# Designing a minibinder for a Methylobacterium DUF4279 domain-containing protein

Target sequence: MGLPQIEFYFTMFDFEGDPDTITRELGIEPSSISRKGIRRWPHLPPARQNVWTIKSDTPSDVSDLQEHWIQLSALLKPRRPIITKLNAGGGKKFTIWLTCVDGQTGIRLEKDIIDFSSEINAEIEIELIVNE

Starting binder: MSAEEAIERLEELIENGEATAANIAQKLEIIADAGKLDDETKEKYRELLEKLTKYLEDNNEKIDKPSNYGQLDRTKDAIDKIEENMQ

The two are predicted to dock like this:
């Protein structure tokens, strides 16, 4: 019997301009980017929007969201004023991918995650994965 | 699950319109983790990749979404690893 897996992301999306500007302004190397109209790789159509994403480096088999949040918040909180100012015309979100391993899998959103998300006007999105 | 079983399952998901960013990544990772493929399985993979490419083109609006970005990166990494294994 395994534990649930968690992948935790912060994403800026649907913004104008070069994603590299976000990298420079924040001083954070992204885990991935896309440039609107450019294929990310040969098997995918041209990207529909500009995207800038970081992923928690906490291993996915660490099933406590707070451990992932500790890692991401260390990067993001010192830059909150810049993040609030960036991407004013686009969107921001935190995405949690939760891989379920049994019939009862859950996560807890502690107040700190909720408060920070609200402060930067970010959505919180949870995606469930059920392994076959 | 073997690489051949993962190929067949992903083909089924594509045919039924049920392939998602997550299950695409999962099946491709199984194929990538299997290491070197025999010649028959390599050919099945090449056929799968053609079908997957068309599926991604045809279903771009539901697949290419910001929330799926991590899963799309897993997919890219898996494809790269499979192709390294095939060299």
């Amino acid at each position: 019997m395994g534990l649930p897996q968690i992948e935790f992301y912060f994403t800026m999306f649907d913004f104008e301009g070069d994603p590299d500007t976000i990298t420079r302004e924040l001083g954070i190397e992204p885990s991935s980017i896309s440039r609107k109209g450019i294929r990310r790789w040969p098997h995918l159509p041209p990207a529909r929007q500009n995207v800038w994403t970081i992923k928690s480096d906490t291993p996915s088999d660490v099933s406590d969201l707070q451990e992932h949040w500790i890692q991401l918040s260390a990067l993001l909180k010192p830059r909150r004023p810049i993040i609030t100012k960036l991407n004013a015309g686009g969107g921001k979100k935190f995405t949690i991918w939760l891989t379920c391993v049994d019939g009862q899998t859950g996560i807890r959103l502690e107040k700190d995650i909720i408060d920070f998300s609200s402060e930067i006007n970010a959505e919180i999105e949870i995606e469930l994965i059920v392994n076959e | 699950m073997s690489a051949e079983e993962a190929i067949e399952r992903l083909e089924e998901l594509i045919e039924n319109g049920e392939a998602t960013a997550a299950n695409i990544a999962q099946k491709l990772e199984i194929i990538a983790d299997a290491g070197k493929l025999d010649d028959e399985t390599k050919e099945k993979y090449r056929e799968l990749l053609e079908k997957l490419t068309k599926y991604l083109e045809d279903n771009n609006e539901k697949i290419d979404k910001p929330s799926n970005y991590g899963q799309l990166d897993r997919t890219k990494d898996a494809i790269d690893k499979i192709e390294e294994n095939m060299q």

All structures and binding outcomes here are computed predictions, untested by experiment.

## Helix 4 and its supporting contacts

Problem: Binder E57 in helix 3 packs against target P45. In helix 4, Y69 hydrogen-bonds to target S34 and packs against S34, R40 and V51, while L72 grazes R40 and W41. What do E57P, Y69W and L72Q do together?

Solution: Predicted binding is greatly reduced, and no reliable complex emerges. Proline may disrupt helix 3, but the edits cannot be judged separately.

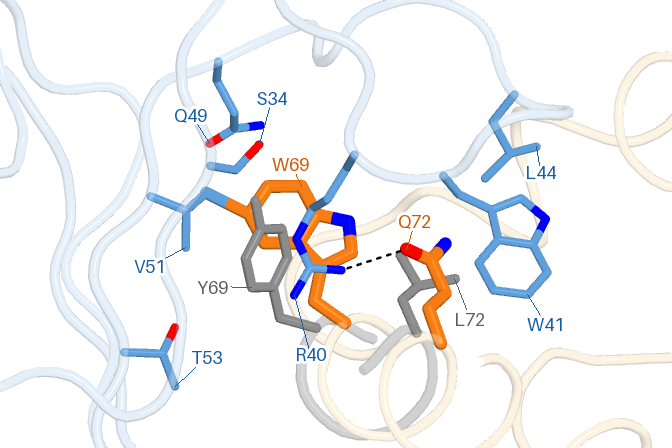
Y69W and L72Q near target S34, R40, W41 and V51, with old side chains gray, new ones orange and target residues blue. The close-ups each come from a single predicted structure, whose polar contacts are dashed; the text goes by what most predictions agree on, which may be fewer bonds.

Problem: In helix 4, Q71 hydrogen-bonds to target E7 and packs against W97, D73 hydrogen-bonds to S32 and forms a salt bridge with R40, and E83 brushes H43. What follows from Q71R, D73E and E83N?

Solution: Predicted binding is essentially unchanged, though the binder shifts. R71 pairs with target E7 and keeps W97, E73 only grazes W41, and N83 has no lasting partner. New contacts, including binder S67 with target Y9 and E127, may offset the losses.

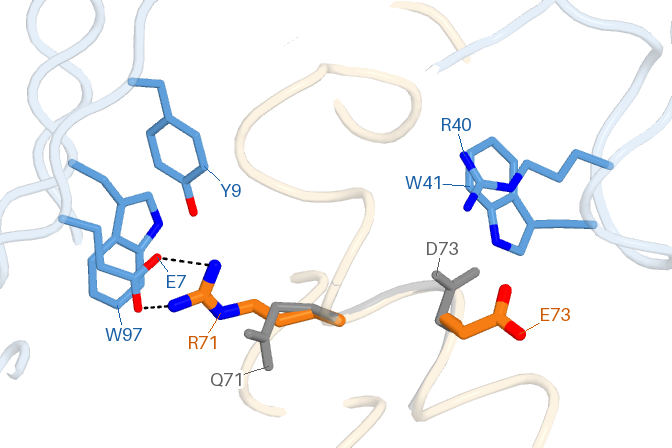
Q71R and D73E, superimposed on the parent, near target E7, R40, W41 and W97.

Problem: Binder S67 in helix 4 makes a backbone hydrogen bond to target W97. How does S67K fare with Q71N and D73E, which alter the residues facing target E7 and R40?

Solution: The candidate has greatly reduced predicted binding and no trustworthy pose. Lysine may crowd the site, though no edit is isolated.

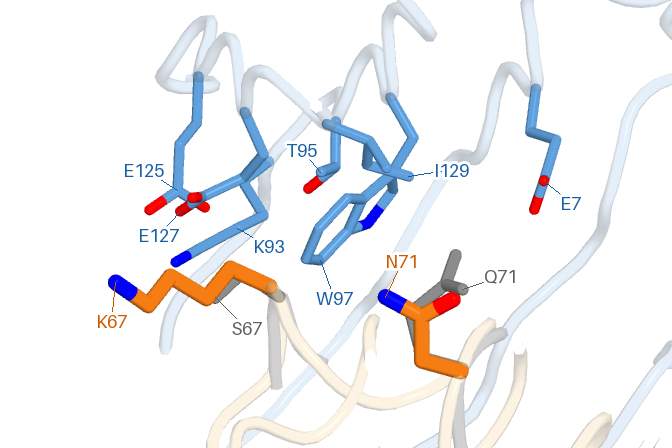
S67K and Q71N, superimposed on the parent, near target E7, W97 and E127.

Problem: Binder R9 in helix 1 pairs with target E132, E57 rests on P45, and loop residue D64 packs against R48 and hydrogen-bonds to its backbone. What do R9P, E57P and D64A do?

Solution: Predicted binding is greatly reduced, with no dependable pose. Proline cannot donate a backbone hydrogen bond, so these helices may be destabilized; losing the aspartate could also matter.

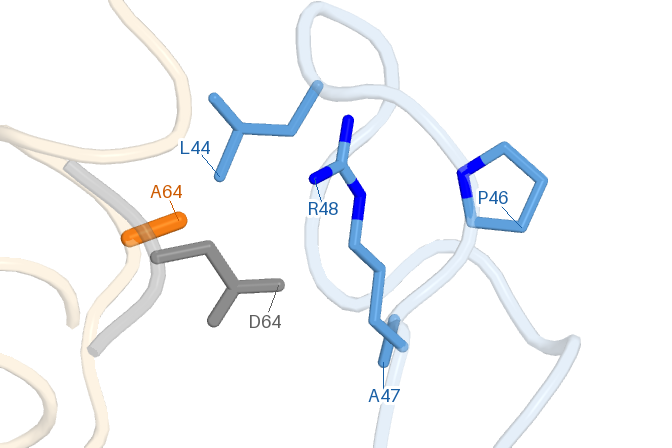
D64A near target L44, P46, A47 and R48.

Problem: Binder Y69 lies against target S34, R40 and V51. What does Y69W do alone?

Solution: Here predicted binding is reduced. W69 keeps V51 but turns toward target T11, F13, Q49 and K93, and binder S67 loses its bond to W97. The larger ring probably does not fit the original site.

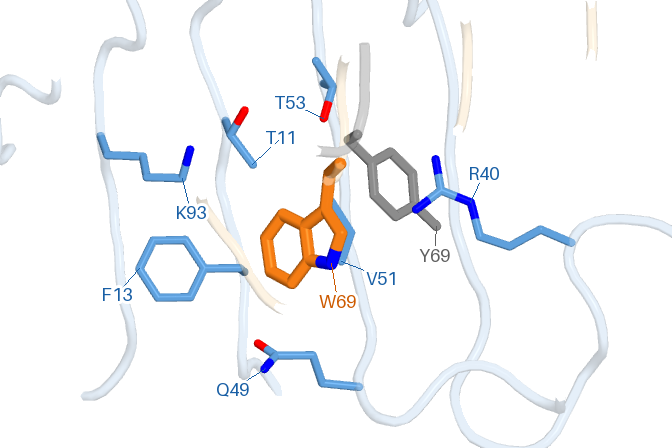
Y69W among target T11, F13, Q49, V51 and K93.

Problem: Binder K27 in helix 2 pairs with target E132, L56 in helix 3 packs against L44, and P66 in helix 4 against F13 and Q49. How do K27R, L56I and P66M fare?

Solution: The result is greatly reduced predicted binding, without a credible complex. Proline may help shape the start of helix 4, but any of the edits could be responsible.

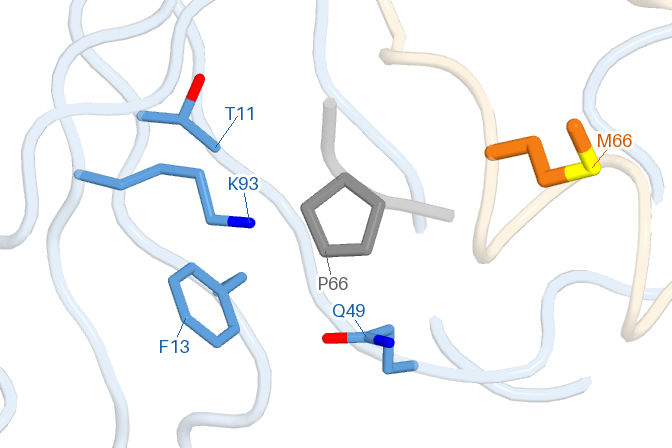
P66M, superimposed on the parent, near target F13 and Q49.

Problem: Binder E57 touches target P45, D73 bonds to S32 and R40, and K76 in helix 4 packs against W41. What happens with E57I, D73G and K76V?

Solution: Predicted binding is reduced. V76 keeps W41, I57 hardly reaches P45, and G73 has no stable contact. Losing the aspartate's bonds is a plausible but unproven cause.

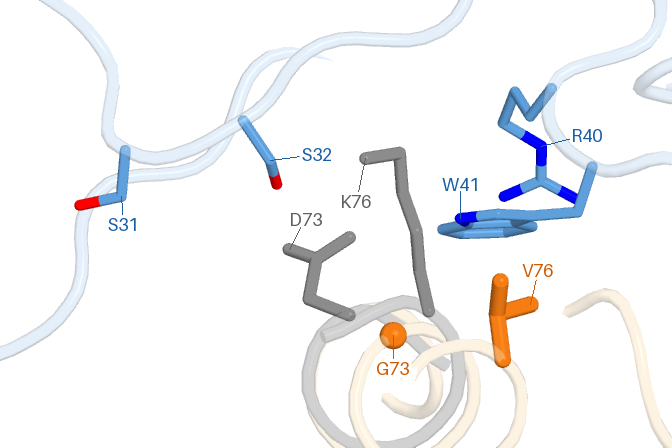
D73G and K76V near target S32, R40 and W41.

Problem: Binder Y69 hydrogen-bonds to target S34 and packs against R40 and V51. What does Y69M do?

Solution: Predicted binding is greatly improved, and this candidate replaces the starting design as the parent sequence. M69 gives up the hydrogen bond but packs against target S32, I33, S34, R40, V51 and T53. A flexible, nonpolar chain probably fits these strands better than a rigid ring.

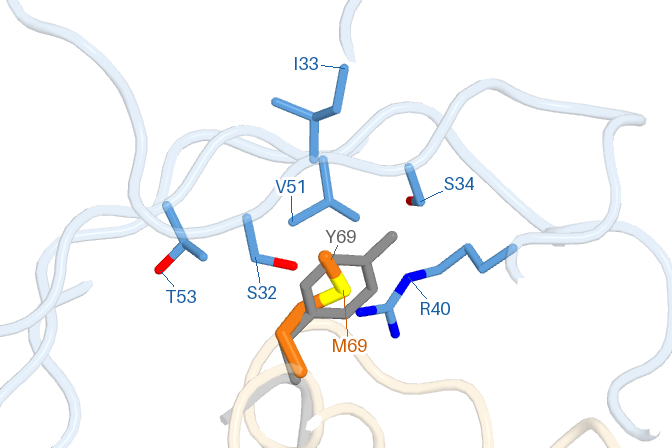
Y69M among target S32, I33, S34, R40, V51 and T53.

## Around the target loop from R40 to R48

Problem: Binder E61 in helix 3 now packs against target R48 and forms a salt bridge with it. What does E61D do?

Solution: Predicted binding is about the same. The shorter D61 scarcely reaches R48, suggesting that the salt bridge contributes little.

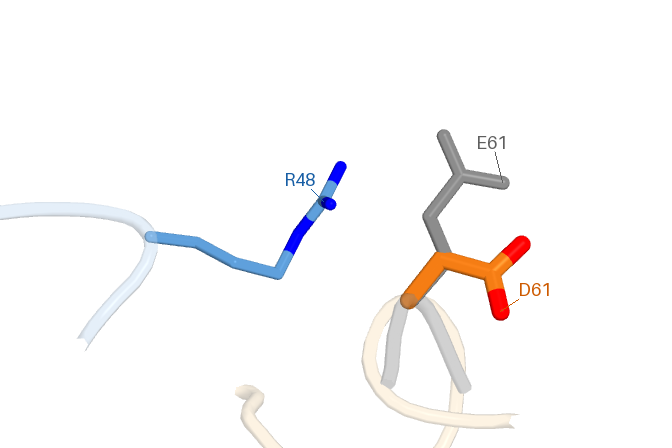
E61D beside target R48.

Problem: Binder L72 now packs against target L44. What is the effect of L72I?

Solution: The edit leaves predicted binding effectively unchanged. I72 only skims target R40, W41 and L44, so close packing here seems dispensable.

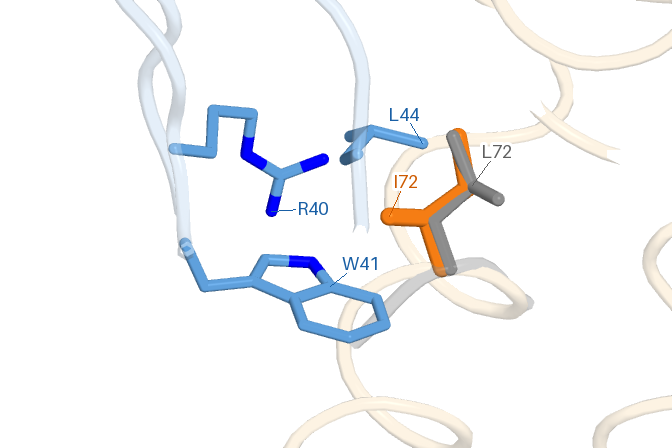
L72I near target R40, W41 and L44.

Problem: Binder M69 covers target S32 to S34, R40, V51 and T53. What does M69A do?

Solution: Predicted binding is reduced. A69 makes only a backbone hydrogen bond to R40. Alanine is probably too short to fill the space that methionine occupies.

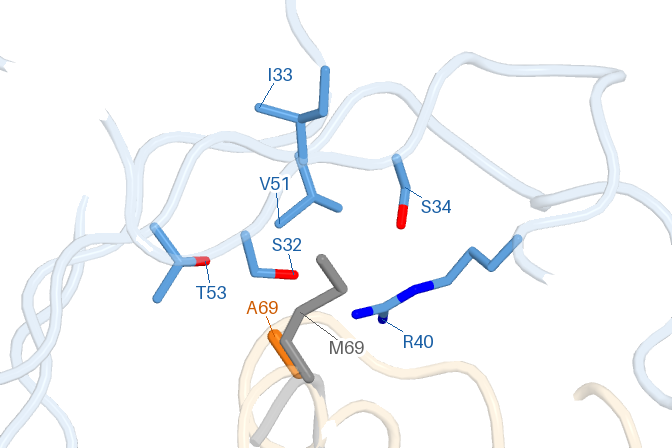
M69A among target S32, S34, R40, V51 and T53.

Problem: Binder E61 pairs with target R48. What happens when E61Q removes its charge?

Solution: Again, predicted binding is roughly unchanged. Q61 still packs against R48 without the salt bridge, so the charge appears optional.

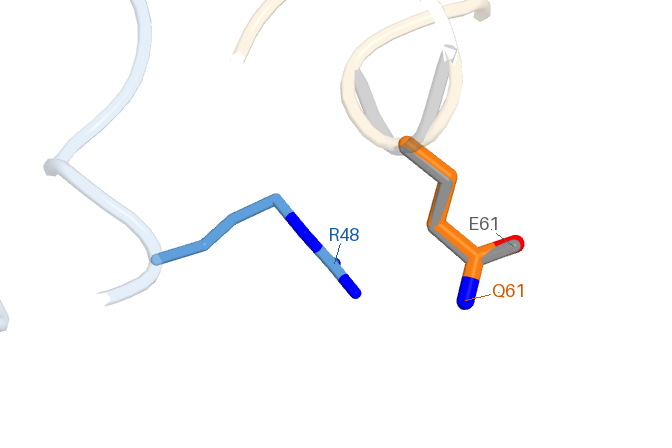
E61Q beside target R48.

Problem: In helix 3, binder T53 packs against target H43, and L56 now just brushes W41, H43, L44 and P45. Binder K76 rests on W41. What do T53V, L56N and K76E do?

Solution: Together they give improved predicted binding, and all enter the parent sequence. V53 keeps H43, while N56 hydrogen-bonds to the H43 backbone and packs against L44. E76 forms a salt bridge with target R40 and packs against W41 and P42. Polar groups may suit this loop's exposed backbone and positive charge, but no single edit can take the credit.

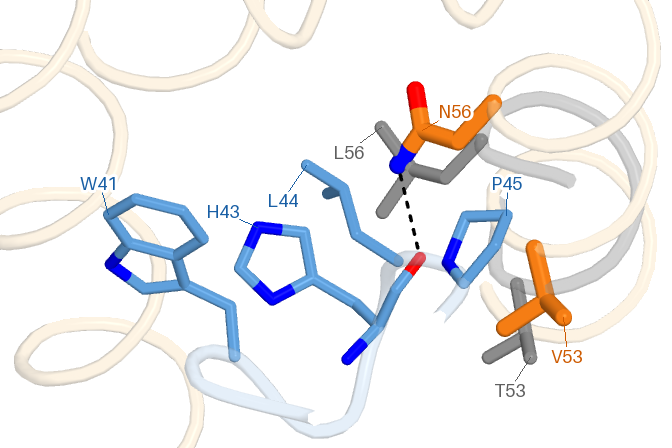
L56N and T53V near target W41, H43, L44 and P45.

## Helices 1 and 2

Problem: Binder N23 in helix 2 has no persistent target contact. What does N23Q do?

Solution: Predicted binding is greatly reduced. Q23 grazes target I129 and the binder shifts, with D64 losing its packing on target L44 and R48, and M69 on S34. The longer chain may nudge the binder aside, although so faint a contact does not explain the size of the loss.

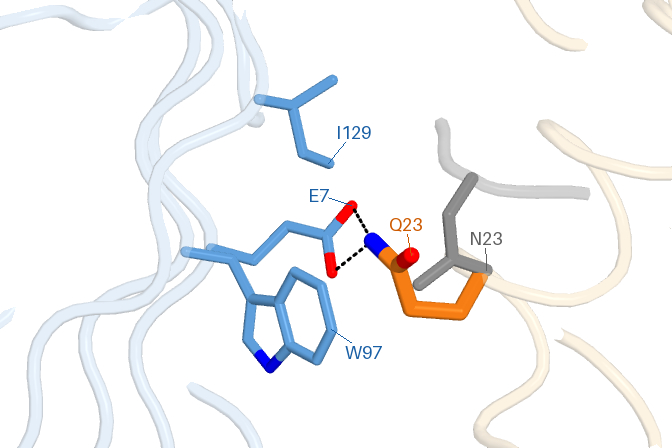
N23Q, superimposed on the parent, near target E7, W97 and I129.

Problem: Binder R9 packs against target E132 and forms a salt bridge with it. How does R9K fare?

Solution: Predicted binding stays largely unchanged. K9 makes no lasting contact, which suggests this bridge is peripheral.

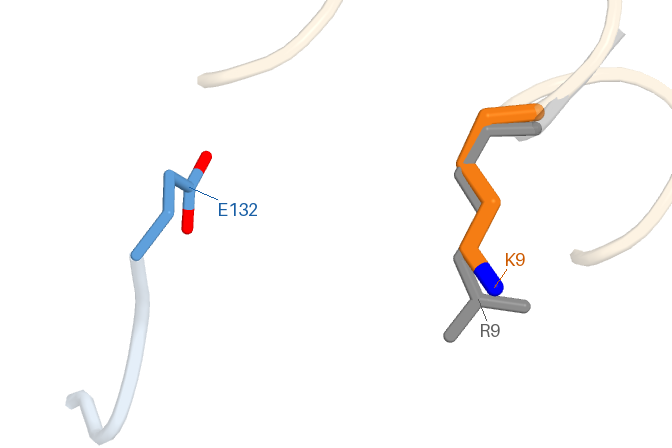
R9K near target E132.

Problem: What if R9I puts a nonpolar side chain in place of that same partner of target E132?

Solution: This too leaves predicted binding about unchanged. I9 has no regular partner, and binder K27 also loses its bridge to E132. Neither pairing seems essential.

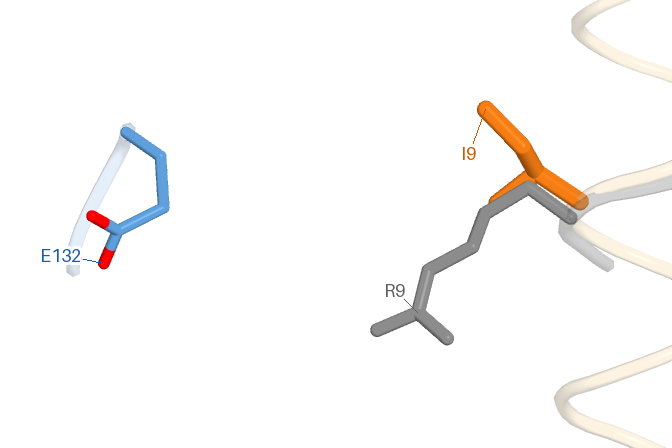
R9I near target E132.

## Helices 3 and 4 against the loop

Problem: Binder N60 in helix 3 packs against target P45 and R48. What does N60H do?

Solution: Predicted binding is improved, and H60 joins the parent sequence. It keeps that packing and hydrogen-bonds to the backbone of target P46, while binder E76 trades its R40 bridge for hydrogen bonds to H43. Histidine probably combines a flat packing surface with the reach needed for the backbone bond.

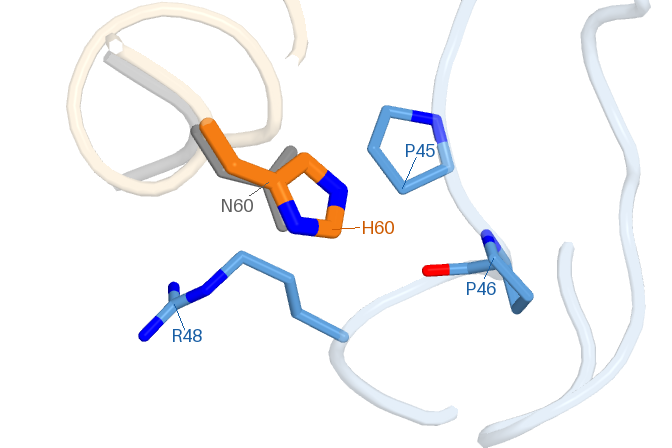
N60H near target P45, P46 and R48.

Problem: Binder D73 hydrogen-bonds to target S32 and W41 and forms a salt bridge with R40. What does D73Q do?

Solution: The edit brings greatly reduced predicted binding. Q73 hydrogen-bonds to R40 and packs against W41, but loses S32 and the salt bridge. A short, charged side chain probably fits this pose best. The earlier neutral candidate containing D73E had other edits and a shifted pose.

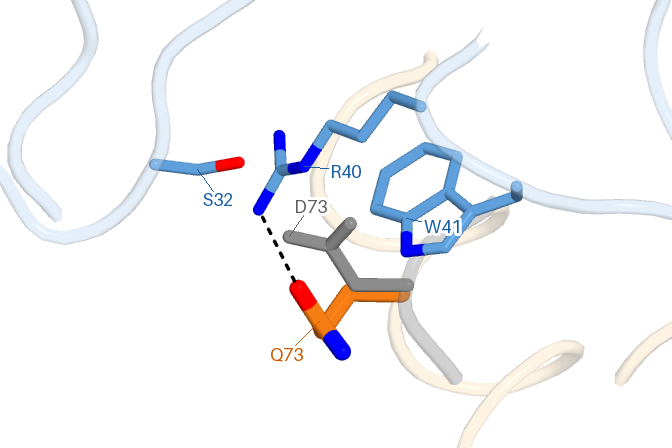
D73Q near target S32, R40 and W41.

## The whole interface

The best design carries T53V, L56N, N60H, Y69M and K76E. Its modelled interface is confident, and its predicted binding is greatly improved over the start.

Final binder: MSAEEAIERLEELIENGEATAANIAQKLEIIADAGKLDDETKEKYRELLEKLVKYNEDNHEKIDKPSNMGQLDRTEDAIDKIEENMQ

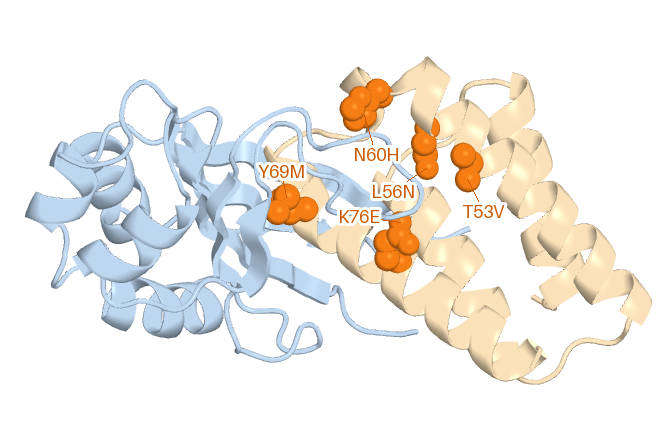
The final complex, with the target pale blue, the binder pale orange and the edited side chains as orange spheres.

The predictions favor an interface carried by binder helices 3 and 4. Position 69 does best with flexible, nonpolar methionine against target S32 to S34, V51 and T53, rather than an aromatic ring or alanine. Position 73 favors aspartate among target S32, R40 and W41, and position 60 favors histidine bonding to the P46 backbone. V53, N56 and E76 are favored as a group around target H43, with the polar pair supplying hydrogen bonds.

Binder positions 9, 61 and 72 tolerate R9K, R9I, E61D, E61Q and L72I, so a salt bridge is not always worth protecting. The predictions argue against glutamine at 23 or 73. Proline within helices 1 and 3, and replacements of D64, P66 or S67, also call for caution, though that evidence comes only from combined edits.